Nanobody mutations against a bacterial TrpR-like protein

Target, a bacterial TrpR-like protein: MAKTERKERSQALYETILKLKDLDECRKFFEDLCTPTELQSMEQRFDVAVYLQQGLVYLDILEKTGASSATISRVRRSMLEGGAGGVVRDIIIREGLDKKD

Starting nanobody and first template, numbered sequentially: QVQLVETGGGLVQAGGSLRLSCAASGSTFSLLGMGWFRQAPGKEREFVATIALRYGNTYYADSVKGRFTISRDNGKNMVYLQMHSLKPEDTAIYYCAASSSFRIRSPEEADYWGQGTQVTVSS

Predicted complex (target, then binder):
């Protein structure tokens, strides 16, 4: 393996994710591919995204999630300026997780 | 799979209060939303309130907003409906619902139902 920096991007993972049929299958799929720590980290970042959209301050988000201020800042930046255009934010709003009432 | 058991129904005078409870048991890990519906005689089952279990987001039917409060205790797999300022129009069988969706605002969105508990509000 002389060169690893310019590896062609794979689409197979994302195409396979689109085939998941329900919550149980989705959870098991990620459990098969990820360590418990990797899952916990992703789950924490999603919780942070939800609470940011609810308007909670960093201290409250830390209390609820255990996430560091650095993690909270990174998630906020991704949702506002990420290359995906804020897909996570858009889904959170679409699902009604951004407001209480 | 998942069993839902409602308690707390009864007879109460108009203006009174009741608190309904719903206990979930079985394979509850996959539940994302729970809620309450009600059915008066001769009417369709109608939405009352729903809660997203993990994040706590709540939604209410207009007819109960300000009078009813849905809440949860995830450690006990319990959801509650606190009802205040009850009116004769609130008389119905109240059903607990649960789902793998965050919100349950129509009967079609529920995956599981309880057997119901009667609430009767006398004038």
């Amino acid at each position: 393996m002389a060169k690893t920096e310019r590896k062609e991007r794979s689409q197979a993972l994302y195409e396979t994710i689109l085939k998941l049929k329900d919550l149980d299958e989705c959870r098991k799929f990620f459990e098969d591919l990820c360590t418990p720590t990797e899952l916990q980290s992703m789950e924490q970042r999603f919780d942070v995204a939800v609470y940011l959209q609810q308007g909670l301050v960093y201290l409250d988000i830390l209390e609820k999630t255990g996430a560091s201020s650095a993690t909270i800042s990174r998630v906020r930046r991704s949702m506002l300026e990420g290359g995906a255009g804020g897909v996570v934010r858009d889904i959170i709003i679409r699902e009604g997780l951004d407001k209480k009432d | 799979q998942v069993q839902l058991v409602e308690t707390g129904g009864g007879l109460v005078q108009a203006g009174g209060s009741l608190r309904l409870s719903c206990a979930a048991s079985g394979s509850t890990f996959s539940l994302l939303g729970m809620g309450w519906f009600r059915q008066a005689p001769g009417k369709e089952r109608e939405f009352v309130a729903t809660i997203a279990l993990r994040y706590g987001n709540t939604y209410y039917a207009d007819s109960v907003k300000g009078r009813f409060t849905i809440s949860r205790d995830n450690g006990k797999n319990m959801v509650y409906l606190q009802m205040h300022s009850l009116k004769p129009e609130d008389t119905a069988i109240y059903y607990c619902a649960a789902s793998s969706s965050f919100r349950i605002r129509s009967p079609e969105e529920a995956d599981y139902w309880g057997q119901g508990t009667q609430v009767t509000v006398s004038s």

All structures and binding effects here are predictions from computer-modelled interfaces, not measurements.

Trial 1. What happens with T58P and Y59F in CDR2? Prediction: affinity is expected to stay about the same, so the template is unchanged. Pro58 keeps threonine's backbone hydrogen bond to target Asp101 and also rests against target Lys100. Lacking a hydroxyl, Phe59 gives up the hydrogen bond to the target's Gly96 backbone and lies against Lys99 and Asp101. Binder Lys65 also reaches Asp101. The gains and losses may cancel.

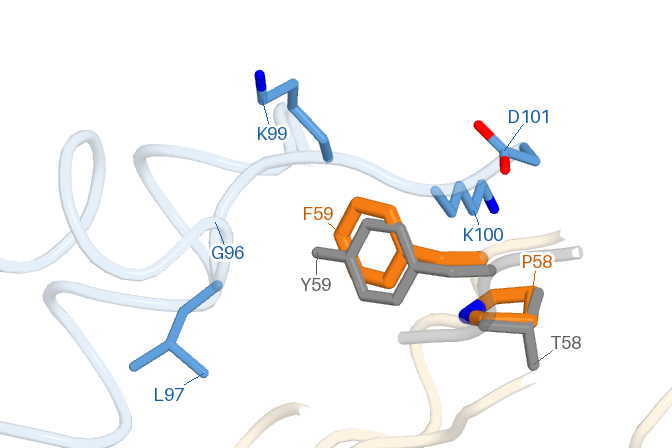
Y59F and T58P near target Gly96 and Lys99 to Asp101, with old side chains gray, new ones orange and target residues blue. Here and below, any dashes link polar atoms that lie close in one sampled model; the text goes by what most predictions agree on, which may be fewer bonds.

Trial 2. How does the binder respond to R54L and Y55F in CDR2, with F102L in CDR3? Prediction: these mutations are expected to reduce affinity sharply, and are dropped. In the template, Arg54 forms a salt bridge and Tyr55 a hydrogen bond with target Asp47, while Phe102 lies against target Glu95 and Leu97. The replacements can make neither polar bond, and leucine offers less surface than phenylalanine. The variant has no reliable docking position, so the cause remains uncertain.

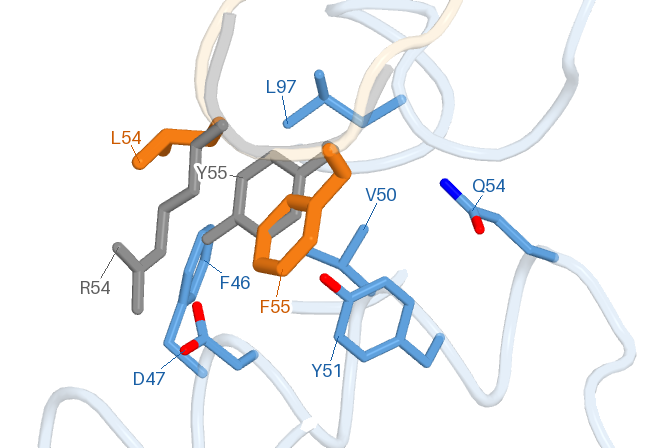
Y55F and R54L, overlaid on the template's pose, near target Phe46, Asp47 and Tyr51.

Trial 3. What do A52S and Y59V do in CDR2? Prediction: the pair is expected to reduce affinity and is not kept. Ser52, like alanine, only grazes target Leu97. Val59 loses tyrosine's hydrogen bond and packing at target Gly96 and just brushes Asp101, suggesting that it is too short for this loop. Binder Phe29 also leaves target Arg27.

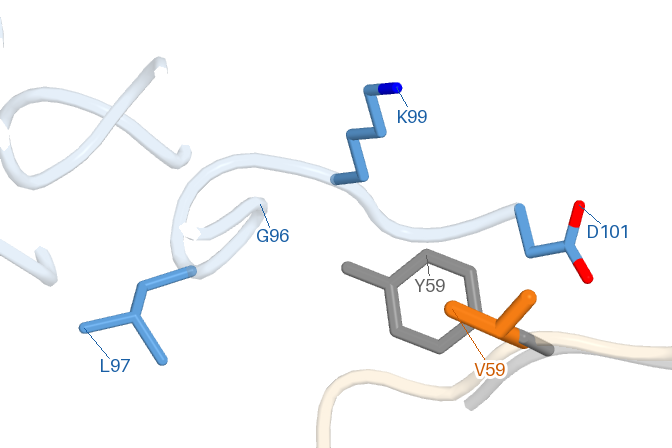
Y59V near target Gly96, Lys99 and Asp101.

Trial 4. What follows from Y55F, S101R and F102L together? Prediction: a large reduction in affinity is expected, and the template stays. Binder Ser101, in CDR3, has no stable contact to lose. The other mutations remove the hydroxyl that bonds to target Asp47 and the ring beside target Glu95 and Leu97. Either could matter, but the modelled complex is too uncertain to reveal new contacts.

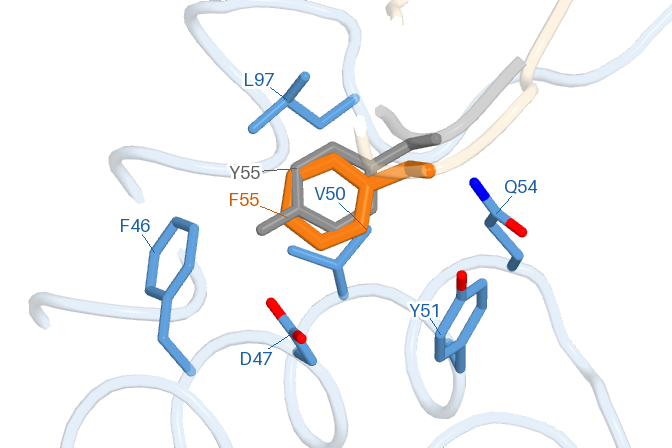
Y55F near target Phe46, Asp47, Val50 and Tyr51.

Trial 5. What if Y55F is paired with Y59D? Prediction: this is expected to reduce affinity, so neither is retained. Phe55 still nestles against target Phe46, Asp47, Val50, Tyr51 and Leu97, but without the hydrogen bond to Asp47. Asp59 loses tyrosine's contacts and puts a negative charge near target Asp101, which probably repels it. Binder Phe29 gains contact with target Asp24, apparently without making up the difference.

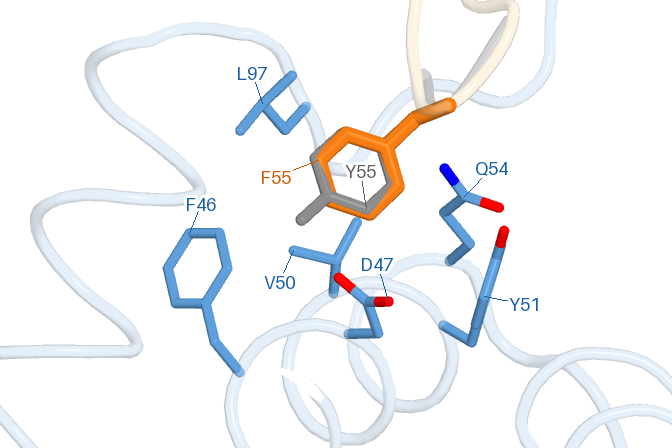
Y55F beside target Phe46, Asp47, Tyr51 and Leu97.

Trial 6. How do Y55I, Y59W and F102L fare? Prediction: they are expected to reduce affinity greatly and are discarded. Ile55 has neither the flat ring nor the hydroxyl that tyrosine presents around target Asp47. Trp59 adds bulk where tyrosine bonds to target Gly96, and Leu102 removes the ring beside target Leu97. No dependable binding arrangement emerges, so these are only possible causes.

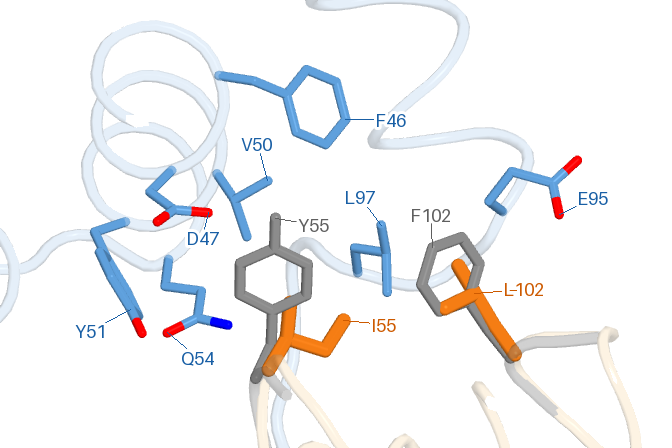
Y55I and F102L, overlaid on the template's pose, near target Asp47, Tyr51, Glu95 and Leu97.

Trial 7. What is the effect of N57D in CDR2 alongside F102L? Prediction: affinity is expected to fall steeply, leaving the template in place. Binder Asn57 hydrogen-bonds to the target backbone at Gly96, Leu97 and Lys99. Aspartate has a similar shape but cannot donate hydrogen bonds, and its charge may suit this acidic tail poorly. The variant cannot be placed with confidence, and the shrinking of binder Phe102 could equally be responsible.

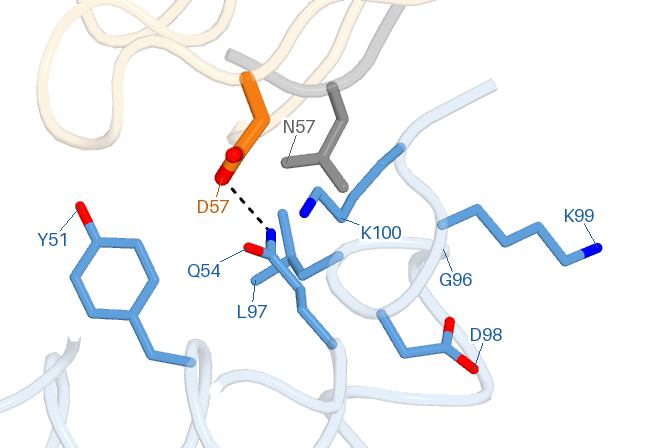
N57D near target Gly96, Leu97 and Lys99.

Trial 8. What about R54F, Y55F and F102L? Prediction: the set is expected to reduce affinity severely and is not adopted. Phenylalanines at binder positions 54 and 55 can supply neither the salt bridge nor the hydrogen bond to target Asp47, and the ring at binder position 102 is gone again. As with leucine at 54, the docking is unreliable, so no single mutation can be blamed.

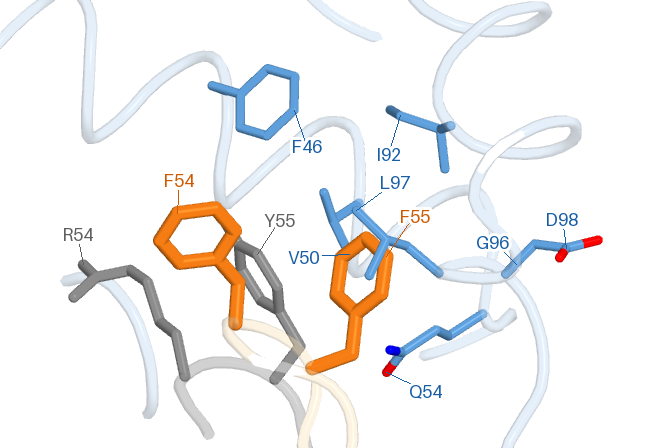
Y55F and R54F, overlaid on the template's pose, near target Phe46, Val50 and Leu97.

Trial 9. What comes of F29Y in CDR1 and R103F in CDR3? Prediction: the pair is expected to enhance affinity and enters the template. Tyr29 rests on target Arg27, as phenylalanine did. Phe103 trades arginine's hydrogen bond to the target's Glu95 backbone for packing against Gly96 and Leu97, a plausible home for a nonpolar ring. Binder Asn57 gains a hydrogen bond to target Gln54, while binder Tyr59 stops packing against Gly96. Neither mutation can be credited alone.

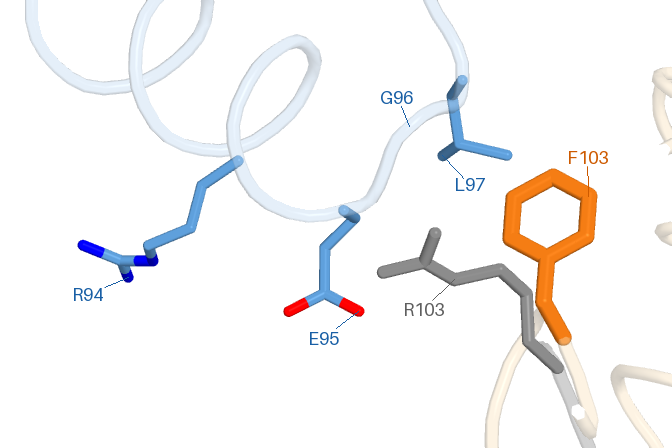
R103F near target Glu95, Gly96 and Leu97.

Trial 10. Where do S30T, Y59P and F103Y lead? Prediction: reduced affinity is expected, so the template holds. Thr30, like serine, only skims target Leu23. Pro59 loses the hydrogen bond to target Gly96 and hardly reaches Asp101. Tyr103 bonds to the Gly96 backbone but no longer covers Leu97. Binder Thr58 gains a backbone bond to target Lys100, yet the lost ring contacts may matter more.

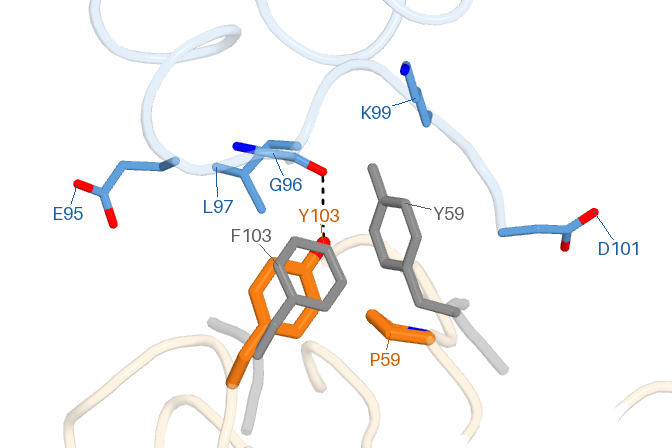
F103Y and Y59P near target Gly96, Leu97 and Asp101.

Trial 11. What happens when L32I in CDR1 joins T58P and Y59F? Prediction: together they are expected to enhance affinity, and all are carried forward. Ile32 makes a hydrophobic contact with target Leu23 that leucine did not sustain. Pro58 turns a faint touch on target Asp101 into a backbone hydrogen bond. Phe59 exchanges the bond to target Gly96 for packing along Lys99, Lys100 and Asp101. Binder Lys65 gains a salt bridge to Asp101, though binder Asn57 loses packing on Leu97. The CDR2 pair was neutral in trial 1, so the gain may depend on Ile32 or the newer template.

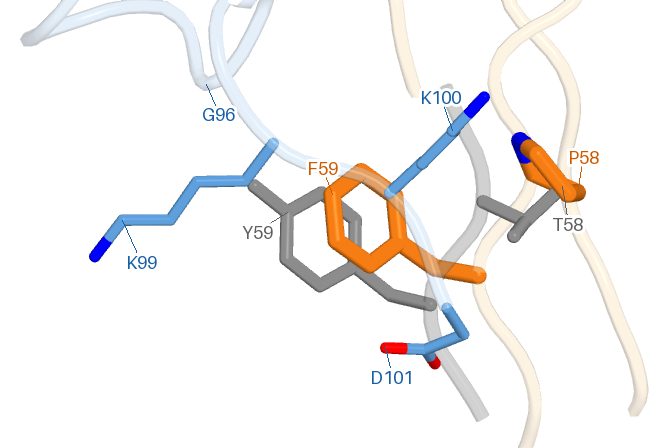
Y59F and T58P beside target Lys99, Lys100 and Asp101.

Trial 12. How does this template take Y55F, F59Y and F102L? Prediction: a major reduction in affinity is expected, and none is kept. Phe55 keeps its packing but loses the hydrogen bond to target Asp47. Tyr59 returns to target Gly96, abandoning Lys99 to Asp101, and binder Lys65 loses its salt bridge. Leu102 still meets target Glu95 and Leu97. The lost polar links may contribute, but the contacts do not fully explain the size of the drop.

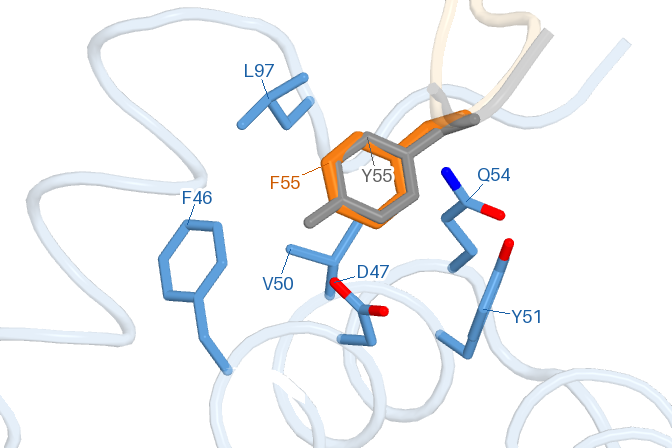
Y55F near target Asp47, Val50, Tyr51 and Leu97.

Trial 13. What do L31I and M34S in CDR1 do with S101R in CDR3? Prediction: they are expected to enhance affinity and become part of the template. None of these positions has a lasting target contact before or after. Binder Ser100 now meets target Leu23, while binder Ile32 leaves it. The contacts do not explain the gain, although a subtle reshaping of the binder's loops is possible.

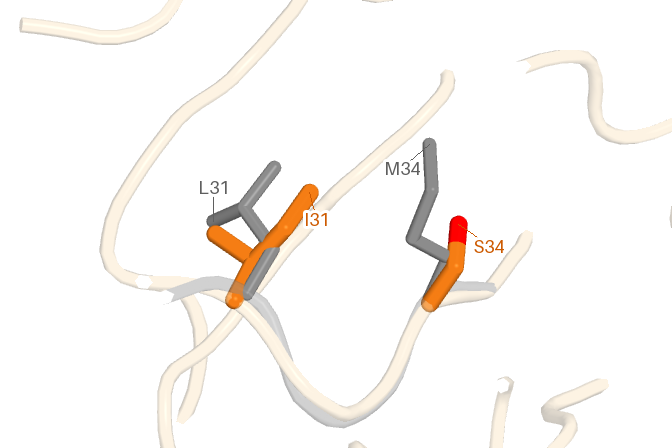
L31I and M34S, with no target residue close enough to be drawn.

Trial 14. What if F59Y is combined with F102I? Prediction: this is expected to reduce affinity substantially, so the template stands. Tyr59 bonds to target Gly96 but loses Lys100, and binder Lys65 loses its salt bridge to target Asp101. Ile102 keeps target Leu97 but misses Glu95, suggesting that a branched side chain covers less than the ring. Binder Arg54 also packs less against target Asp47, while binder Ile32 and Asn57 regain target Leu23 and Leu97, respectively.

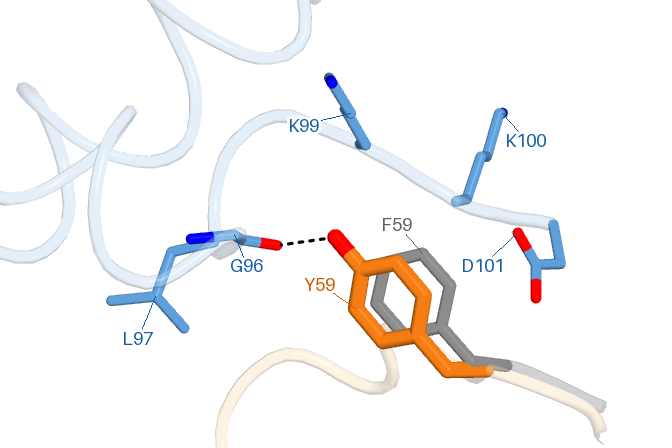
F59Y near target Gly96, Lys99, Lys100 and Asp101.

Trial 15. How do F59W, S100D and F102L change things? Prediction: affinity is expected to drop markedly, and the mutations are set aside. Trp59 sits against target Gly96 and Lys99, losing Lys100 and Asp101, and binder Pro58 loses its backbone bond to Asp101. Asp100 only grazes target Leu23, a nonpolar neighbor unlikely to welcome a charge. Leu102 keeps target Leu97 but not Glu95. A new backbone bond from binder Tyr29 to target Arg27 apparently cannot compensate.

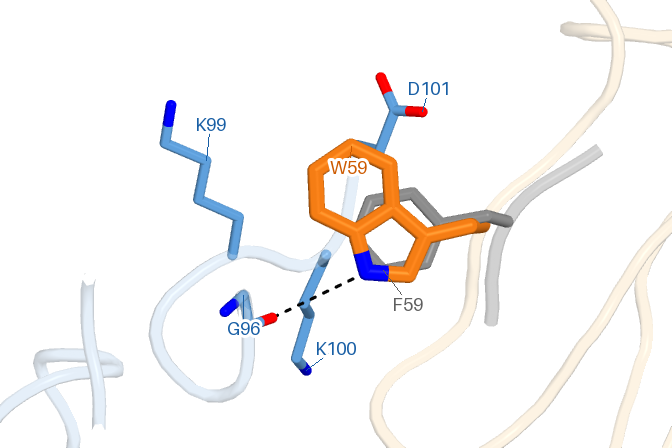
F59W near target Gly96, Lys99, Lys100 and Asp101.

Trial 16. What results from R54F, F59Y and F102L? Prediction: the combination is expected to reduce affinity greatly and is not carried forward. Phe54 touches target Asp47 but cannot form arginine's salt bridge. Tyr59 again gains target Gly96 and loses Lys100, and the salt bridge from binder Lys65 to target Asp101 disappears. Leu102 misses target Glu95. These losses probably outweigh added contacts by binder Tyr29, Ile32 and Asn57.

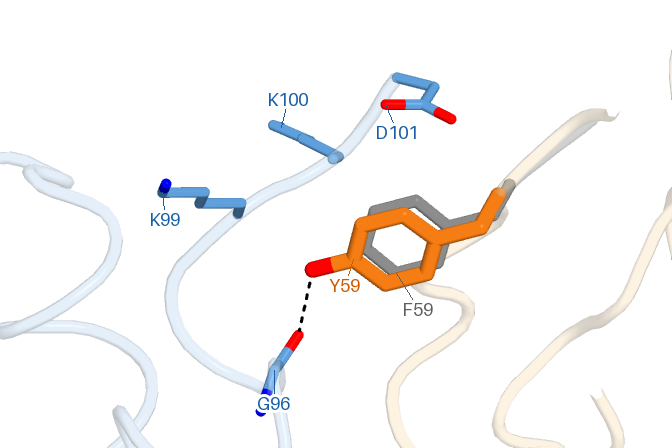
F59Y beside target Gly96 and Lys99 to Asp101.

Trial 17. What is the effect of Y29F with F103L? Prediction: the pair is expected to reduce affinity, so the template is retained. Phe29 lies against target Arg27 just as tyrosine does. Leu103 keeps target Gly96 but loses Leu97, which suggests that the phenylalanine ring spans this patch better, although a role for the Tyr29 hydroxyl cannot be excluded.

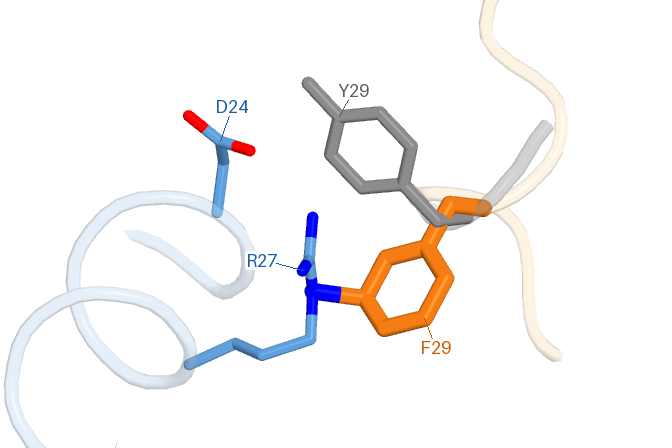
Y29F near target Asp24 and Arg27.

The best design is the template from trial 13, carrying F29Y, L31I, L32I, M34S, T58P, Y59F, S101R and R103F. Its interface is modelled with confidence, and its predicted affinity is far higher than the starting nanobody's.

Final sequence: QVQLVETGGGLVQAGGSLRLSCAASGSTYSIIGSGWFRQAPGKEREFVATIALRYGNPFYADSVKGRFTISRDNGKNMVYLQMHSLKPEDTAIYYCAASSRFFIRSPEEADYWGQGTQVTVSS

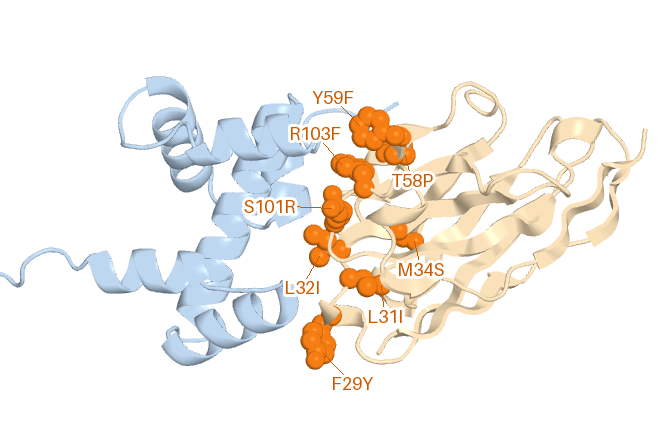
The final complex, with the target pale blue, the binder pale orange and side chains that differ from the start shown as orange spheres.

Against the target's helices, the predictions favor positively charged Arg54 pairing with target Asp47, and Tyr55 bonding to the same acid while its ring sits among target Phe46, Val50, Tyr51 and Leu97. At the edge, the binder's aromatic Tyr29 rests on target Arg27 and its small, uncharged Ser100 on target Leu23.

Along the target's tail, they favor a neutral hydrogen-bond donor, Asn57, for the backbone, with Pro58 and Phe59 lying along target Lys99 to Asp101. From the binder's framework, the Tyr60 backbone and the Lys65 charge also hold target Asp101. Binder Phe102 and Phe103 cover target Glu95 to Leu97.

The predictions argue against removing the polar partners of target Asp47, placing acids at binder positions 57, 59 or 100, putting small residues or tryptophan at 59, or replacing Phe103 with leucine or tyrosine. Every variant with leucine or isoleucine at binder position 102 has much lower predicted affinity. Because all mutations come in combinations, these are patterns across variants rather than isolated effects.